# A nanobody against a DUF4406 protein, mutant by mutant

The starting design was a 122-residue nanobody, seated by its three CDR loops and part of its framework against a DUF4406 domain-containing protein from Planctomycetota. The structures and binding effects here were all model predictions, and experiments might disagree.

Target: MRKRVYISGPLTSSGNVRENLEAAMGAARALIEAGFAPFCPHLTYHVDPGEDIPHSTWMEIELPWVSVADGVLLLPGESVGADIECEHARQLGIPVFNSVADLVDHFTLKSAAA

Starting nanobody: QVQLQESGGGLVQAGGSLRLSCAASGTISSFDVMGWYRQAPGKERELVAGIISADNTNYADSVKGRFTISRDNAKNTVYLQMNSLKPEDTAVYYCAVERRWGGDFSGDGNYWGQGTQVTVSS

Backbone model:
């Protein structure tokens, strides 16, 4: 069964939304190709075109998905939301990675040791 | 369009307490996500505490059990109660707010205060 990877990173907080969506989708594709099960919360941007679901509600939706991940991939850029997600992960013992390569290395070494 | 103002910093002896306030002006809603950060000289800025809602808060390990973040939605203000202060807590403290919506897509959905100095003497 593929390891679950939560993609954490800015949507509206740095860069522009289109670039941030493209970066998150690119990360999701790289994770698929590396044999993982990515969750890309950035795609939920398209759920609320009326912009009437609050940020706090989206965070309350996203944190349970962080909690069930095997790892978190943190994308570049400033985001209070991403910082909260990463601290939540660390407190649950879920590793946070800054690159797909480091994430692959971690799970390859961990799998070899088991 | 959003302006954040921190207050309540100062000089305090180890073991003491301070309460920081972050008052927002402009169009901040109780649905925005807010956090307190700190930056010591020569170090990177780090998240100290985050608040999503009254029941959903998050803390760095170094401050857990000593610091409490809270929010007064009627006053559009976030607080950081800092107890059992240590010299290692010495830093400039910043509040930040993040909006999912209402950013202008120019890349700045985060808003920062000017910071307030906290100095903990031994």
């Amino acid at each position: 069964m593929r390891k679950r990877v939560y993609i954490s990173g800015p949507l509206t907080s740095s860069g522009n939304v289109r670039e941030n969506l493209e970066a998150a989708m690119g990360a999701a594709r790289a994770l698929i190709e590396a044999g993982f099960a990515p969750f890309c919360p950035h795609l939920t941007y398209h759920v609320d075109p009326g912009e009437d679901i609050p940020h706090s509600t989206w965070m309350e939706i996203e944190l349970p998905w962080v909690s069930v991940a095997d790892g978190v991939l943190l994308l570049p850029g400033e985001s209070v939301g991403a910082d909260i997600e990463c601290e939540h992960a660390r407190q649950l013992g879920i590793p946070v990675f800054n690159s797909v390569a480091d994430l692959v290395d971690h799970f390859t070494l961990k799998s070899a040791a088991a | 369009q959003v302006q954040l103002q921190e207050s309540g910093g100062g000089l305090v002896q180890a073991g003491g307490s301070l309460r920081l306030s972050c008052a927002a002006s402009g169009t901040i809603s109780s649905f925005d996500v807010m956090g307190w950060y700190r930056q010591a000289p020569g170090k990177e800025r780090e998240l100290v505490a985050g608040i999503i809602s009254a029941d959903n808060t998050n803390y760095a390990d170094s401050v857990k059990g000593r610091f409490t973040i809270s929010r007064d939605n009627a006053k559009n203000t976030v607080y950081l109660q800092m107890n059992s202060l240590k010299p290692e807590d010495t830093a400039v403290y910043y509040c930040a707010v993040e909006r999912r919506w209402g950013g202008d897509f120019s890349g700045d959905g985060n808003y920062w205060g000017q910071g307030t100095q906290v100095t903990v003497s031994s």

Numbering ran sequentially along each chain. In CDR3, Glu98 hydrogen-bonded to the target's Ser13, His55 and Ser79, while Arg100 lay against the target's His55 and Trp58. CDR1 met the target around Pro54, and CDR2 and the framework covered the target helix bearing Asp83 and Ile84. Each mutant was built on the best design so far, the parent.

## S53P/D108P

Ser53 in CDR2 hydrogen-bonded to the target's Glu60, and Asp108 in CDR3 grazed the target's Thr12 and Ser13. Honestly, the mutant looked like a step backward in the predictions. Pro53 rested on the target's Ser56 but could not donate a hydrogen bond, and Ile52 lost the target's Leu63 and Ile84. Either proline could have been responsible.

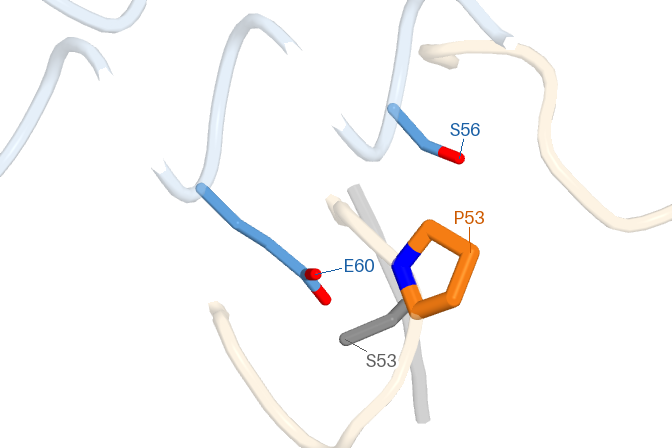
S53P beside target Ser56 and Glu60, with the old side chain gray, the new one orange and target residues blue. Each close-up shows one of several predicted models, with close polar atoms joined by dashes; some don't hold up in repeat predictions, and the text doesn't count them.

## G50T/S53D

Gly50 in CDR2 brushed the target's Ile84, and Ser53 had its bond to Glu60. These mutations were predicted to make binding far worse, and no reliable pose emerged. Threonine may have crowded a tight spot, or aspartate may have repelled the target's Glu60.

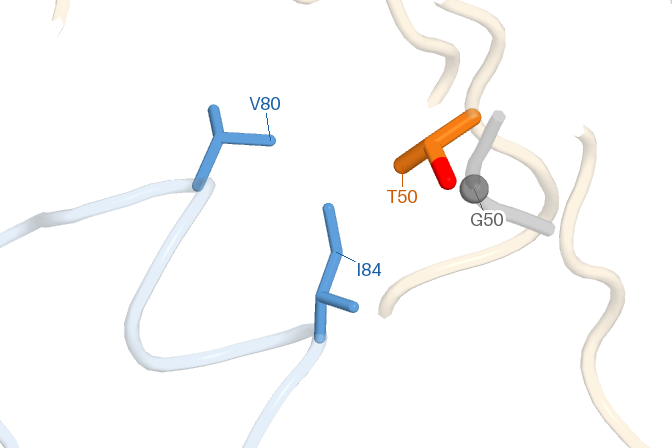
G50T near target Val80 and Ile84.

## W101Y/F105H

In CDR3, Trp101 lay against the target's Tyr45, Asp48 and Glu51, while Phe105 skimmed Glu51. This variant was a better predicted binder and became the parent. Tyr101 stayed against Glu51 and hydrogen-bonded to Asp48, whereas His105 made no lasting contact. A hydroxyl plausibly suited that acidic patch, though the two mutations were not separated.

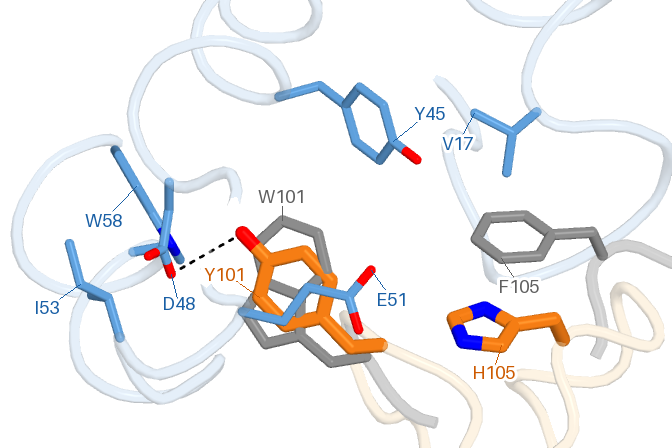
W101Y/F105H with target Tyr45, Asp48 and Glu51.

## N58D

Asn58 in CDR2 sat against the target's Ile84 and Glu87. Modelling suggested poorer binding. Asp58 kept only glancing contacts, probably because a negative charge was unwelcome beside Glu87, which already faced the nanobody's Asp61.

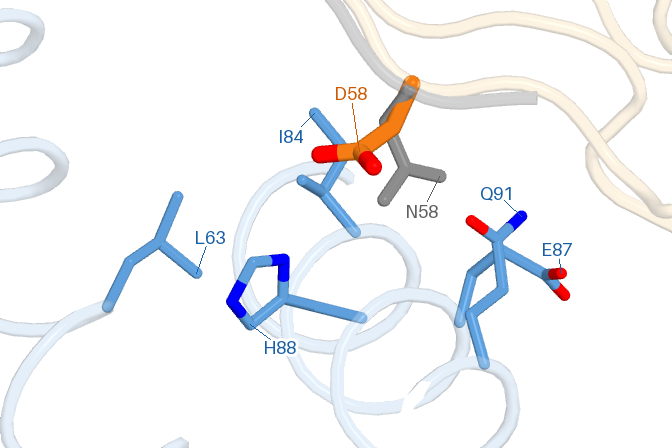
N58D near target Ile84, Glu87 and His88.

## N110L

Asn110 in CDR3 shared a backbone hydrogen bond with the target's Ser13. The substitution enhanced predicted affinity and was carried forward. Leu110 packed against the target's Ser13 and Glu78, and Gly107 gained a backbone bond to the target's Gly15. The added packing apparently outweighed the loss of Ser13's bonds to residue 110 and Glu98.

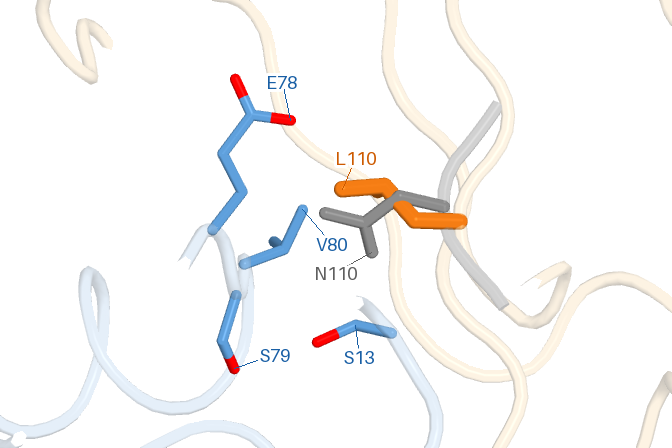
N110L between target Ser13 and Glu78.

## Y101H/S106L

Tyr101 contacted the target's Tyr45, Asp48 and Glu51, and nearby Ser106 grazed the target's Gly15. The pair was computed to be binding-neutral, so the parent stayed. His101 kept the Asp48 hydrogen bond and Leu106 leaned on the target's Gly15 and Asn16, but Gly107 lost its bond. Gains and losses may have cancelled.

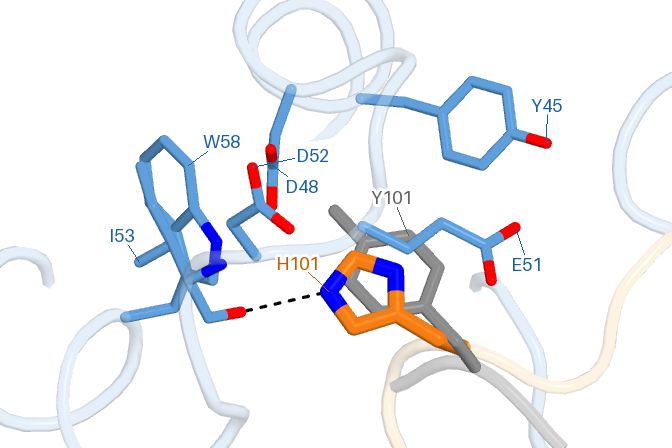
Y101H among target Tyr45, Asp48, Glu51 and Ile53.

## V33P/G107W

Val33 in CDR1 rested on the target's His55, and Gly107 had its backbone bond to Gly15. In the model, this mutant looked like a big step backward. Pro33 still met His55, but Trp107 found no stable partner, and hydrogen bonds from Glu98 and Arg99 to the target disappeared. Stiffening one loop or replacing a flexible glycine in the other could have disturbed the fit.

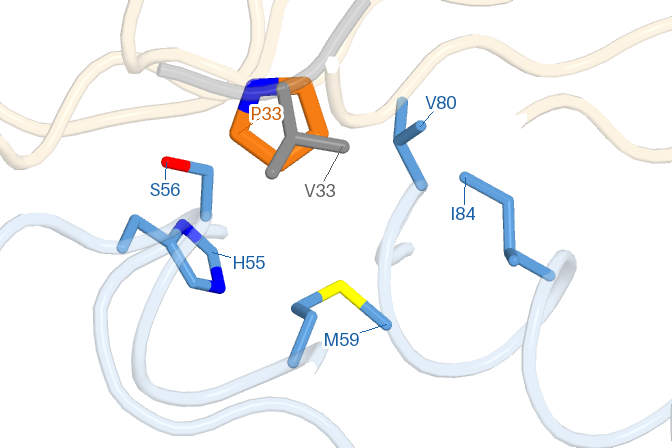
V33P near target His55, Met59 and Val80.

## V33L/Y59R

Val33 again started on the target's His55, while Tyr59 in CDR2 bonded through its backbone to the target's Gln91. The mutations made predicted binding worse. Arg59 kept that bond and Leu33 reached the target's Met59, Val80 and Ile84, yet Glu98 lost its bond to His55 and Arg100 its bond to Thr12. The larger leucine may have nudged CDR3 aside.

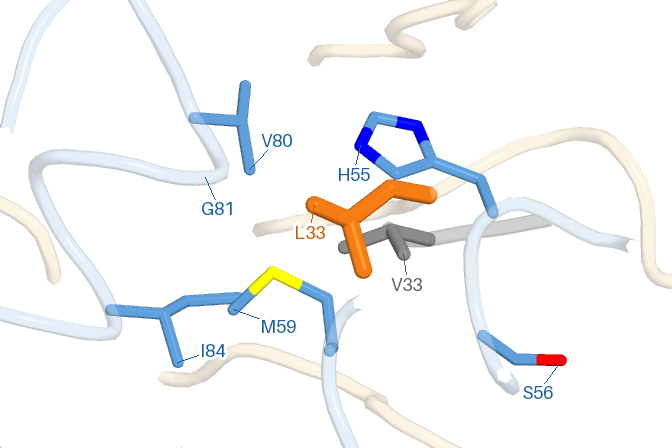
V33L with target His55, Met59, Val80 and Ile84.

## G50R/Y101H

Gly50 lay close to the target's Ile84, and Tyr101 bonded to the target's Asp48. This variant was a far worse predicted binder, with no dependable pose. His101 had been tolerated earlier, so suspicion fell on position 50, which probably lacked room for arginine.

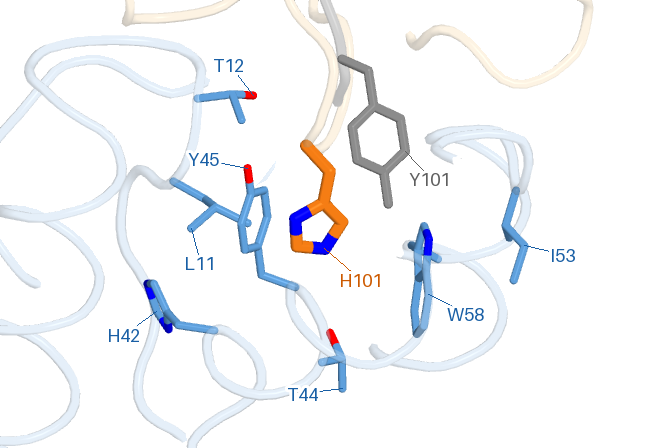
Y101H, laid onto the parent's pose, near target Thr44, Tyr45 and Trp58.

## N56W/G109N

Asn56 in CDR2 only brushed the target's Glu60 and Leu63, and Gly109 in CDR3 made a backbone bond with the target's Thr12. Modelling suggested better binding, and this became the parent. Trp56 spread over the target's Leu63, Ile84 and His88, while Asn109 packed on Thr12 and bonded to its backbone. Covering that largely hydrophobic patch was an attractive explanation, but either mutation could have contributed.

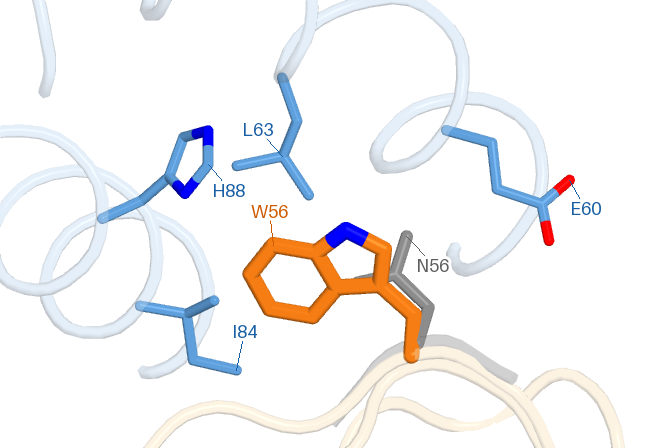
N56W against target Leu63, Ile84 and His88.

## I51E/R100Q

Ile51 in CDR2 grazed the target's Ile84. Arg100 hydrogen-bonded to the target's Thr12 and Thr44 and packed against His55 and Trp58. The substitutions reduced predicted affinity. Glu51 of the nanobody remained marginal, and Gln100 kept only His55, presumably lacking arginine's reach.

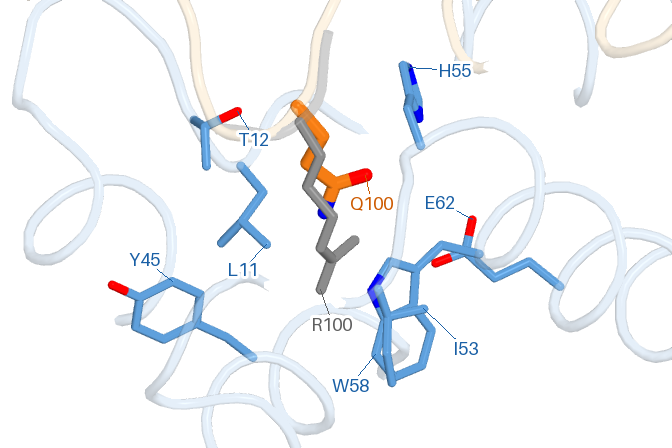
R100Q near target Thr12, His55, Trp58 and Glu62.

## R100Q/G107V

Arg100 held those same contacts, and Gly107 now just skimmed the target's Ser13 and Ser14. This pair was predicted to hinder binding. Gln100 again retained only His55, Val107 made little contact, and Asn109 lost its bond to the target's Thr12. Two setbacks sharing R100Q pointed toward the arginine.

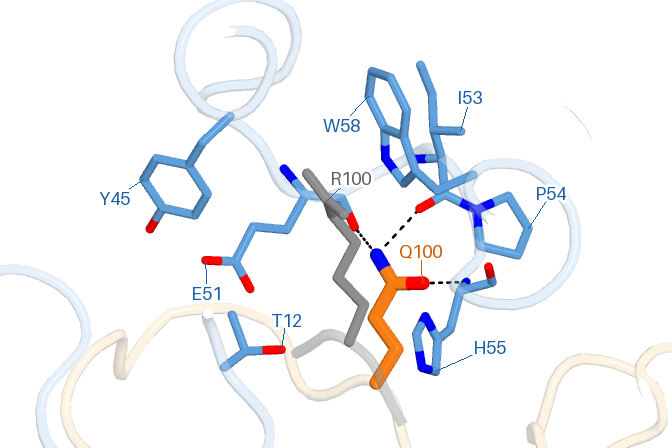
R100Q with target Thr12, Tyr45, His55 and Trp58.

## N58Y/R100T

Asn58 bonded to the backbone of the target's Ile84 and touched Glu87, while Arg100 reached the target's Thr44 and Trp58. The mutant looked like a large step backward in the predictions. Thr100 met only His55. Tyr58 took up the target's Ile84 and His88 as Trp56 lost them, suggesting that the two rings competed for one patch.

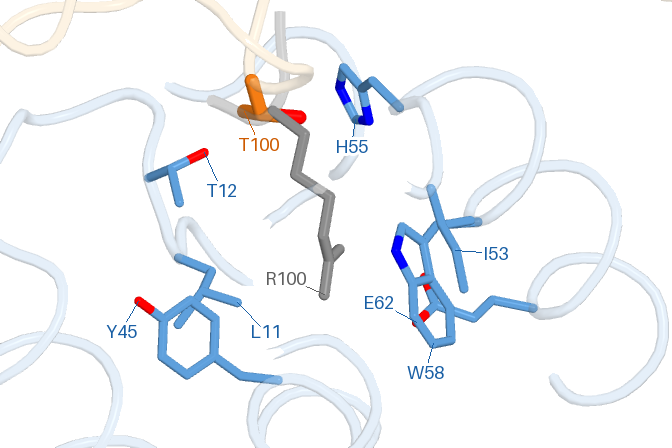
R100T near target Thr12, His55 and Trp58.

## G35A

Gly35 in CDR1 lightly touched the target's Val80. The mutation left predicted binding about the same and was not kept. Ala35 made equally slight contact, so the methyl seemed to fit without adding anything.

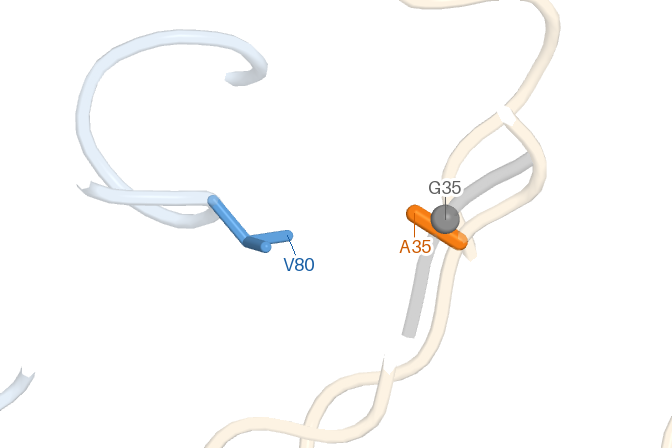
G35A beside target Val80.

## G35L/Y59K

Gly35 sat by the target's Val80, and Tyr59 had its backbone bond to Gln91. The variant was a much worse predicted binder, and its pose was uncertain. Leucine may have overfilled a space that accepted alanine, although Lys59 could not be cleared.

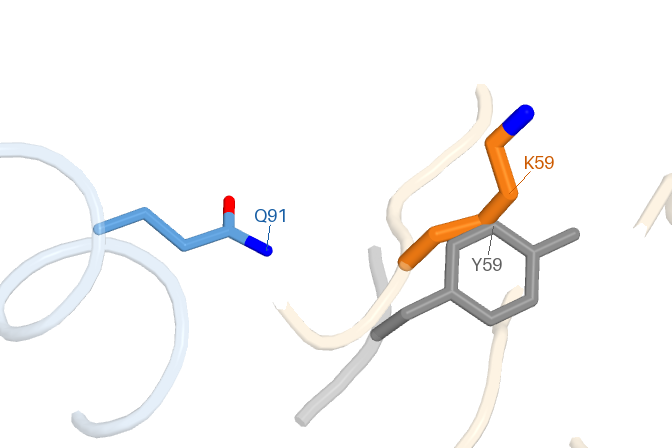
Y59K beside target Gln91.

## Y101H

In this parent, Tyr101 packed only against the target's Glu51. Modelling suggested essentially unchanged binding, and tyrosine stayed. His101 made just slight contact there, consistent with a position that accepted either polar ring.

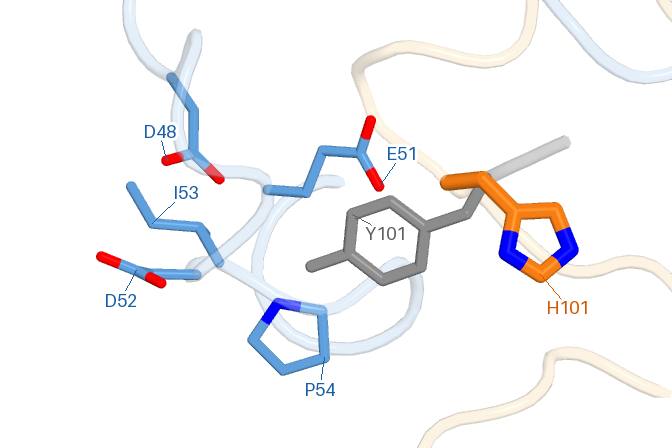
Y101H near target Asp48, Glu51 and Ile53.

## What the target wanted

The best design carried N56W, W101Y, F105H, G109N and N110L. It was predicted to bind far better than the start, with a confidently modelled interface.

Final nanobody: QVQLQESGGGLVQAGGSLRLSCAASGTISSFDVMGWYRQAPGKERELVAGIISADWTNYADSVKGRFTISRDNAKNTVYLQMNSLKPEDTAVYYCAVERRYGGDHSGDNLYWGQGTQVTVSS

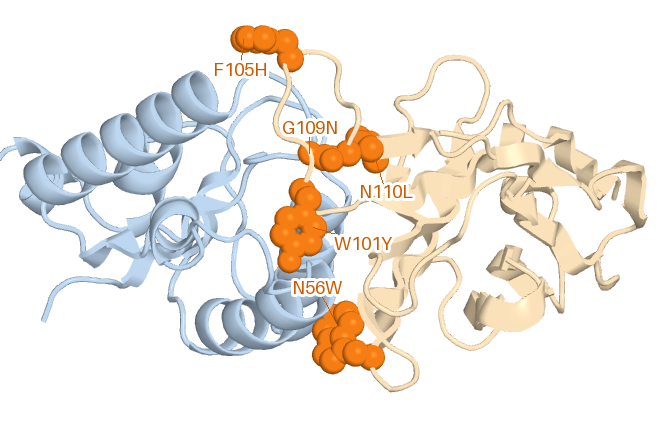
The whole final complex, with the target pale blue, the nanobody pale orange and side chains that differ from the start as orange spheres.

The predictions favored a long arginine at 100, reaching the target's Thr44 and Trp58, and an uncharged asparagine at 58, beside the target's Glu87. Leucine at 110 helped on its own. Tryptophan at 56 and asparagine at 109 helped as a pair, as did tyrosine at 101 and histidine at 105, though histidine served about equally at 101.

Several anchors were never mutated. Glu98 bonded to the target's His55, Ser79 and nearby backbone, Tyr37 and Arg45 met the target's Asp83 and Glu78, and Phe31, Leu47 and Ile52 supplied hydrophobic packing.

The predictions argued against negative charge at 58. More tentatively, since these mutations came in pairs, they disfavored shortening Arg100, adding bulk at 35, 50 or 107, replacing Val33 or Ser53, and placing a second large ring beside Trp56.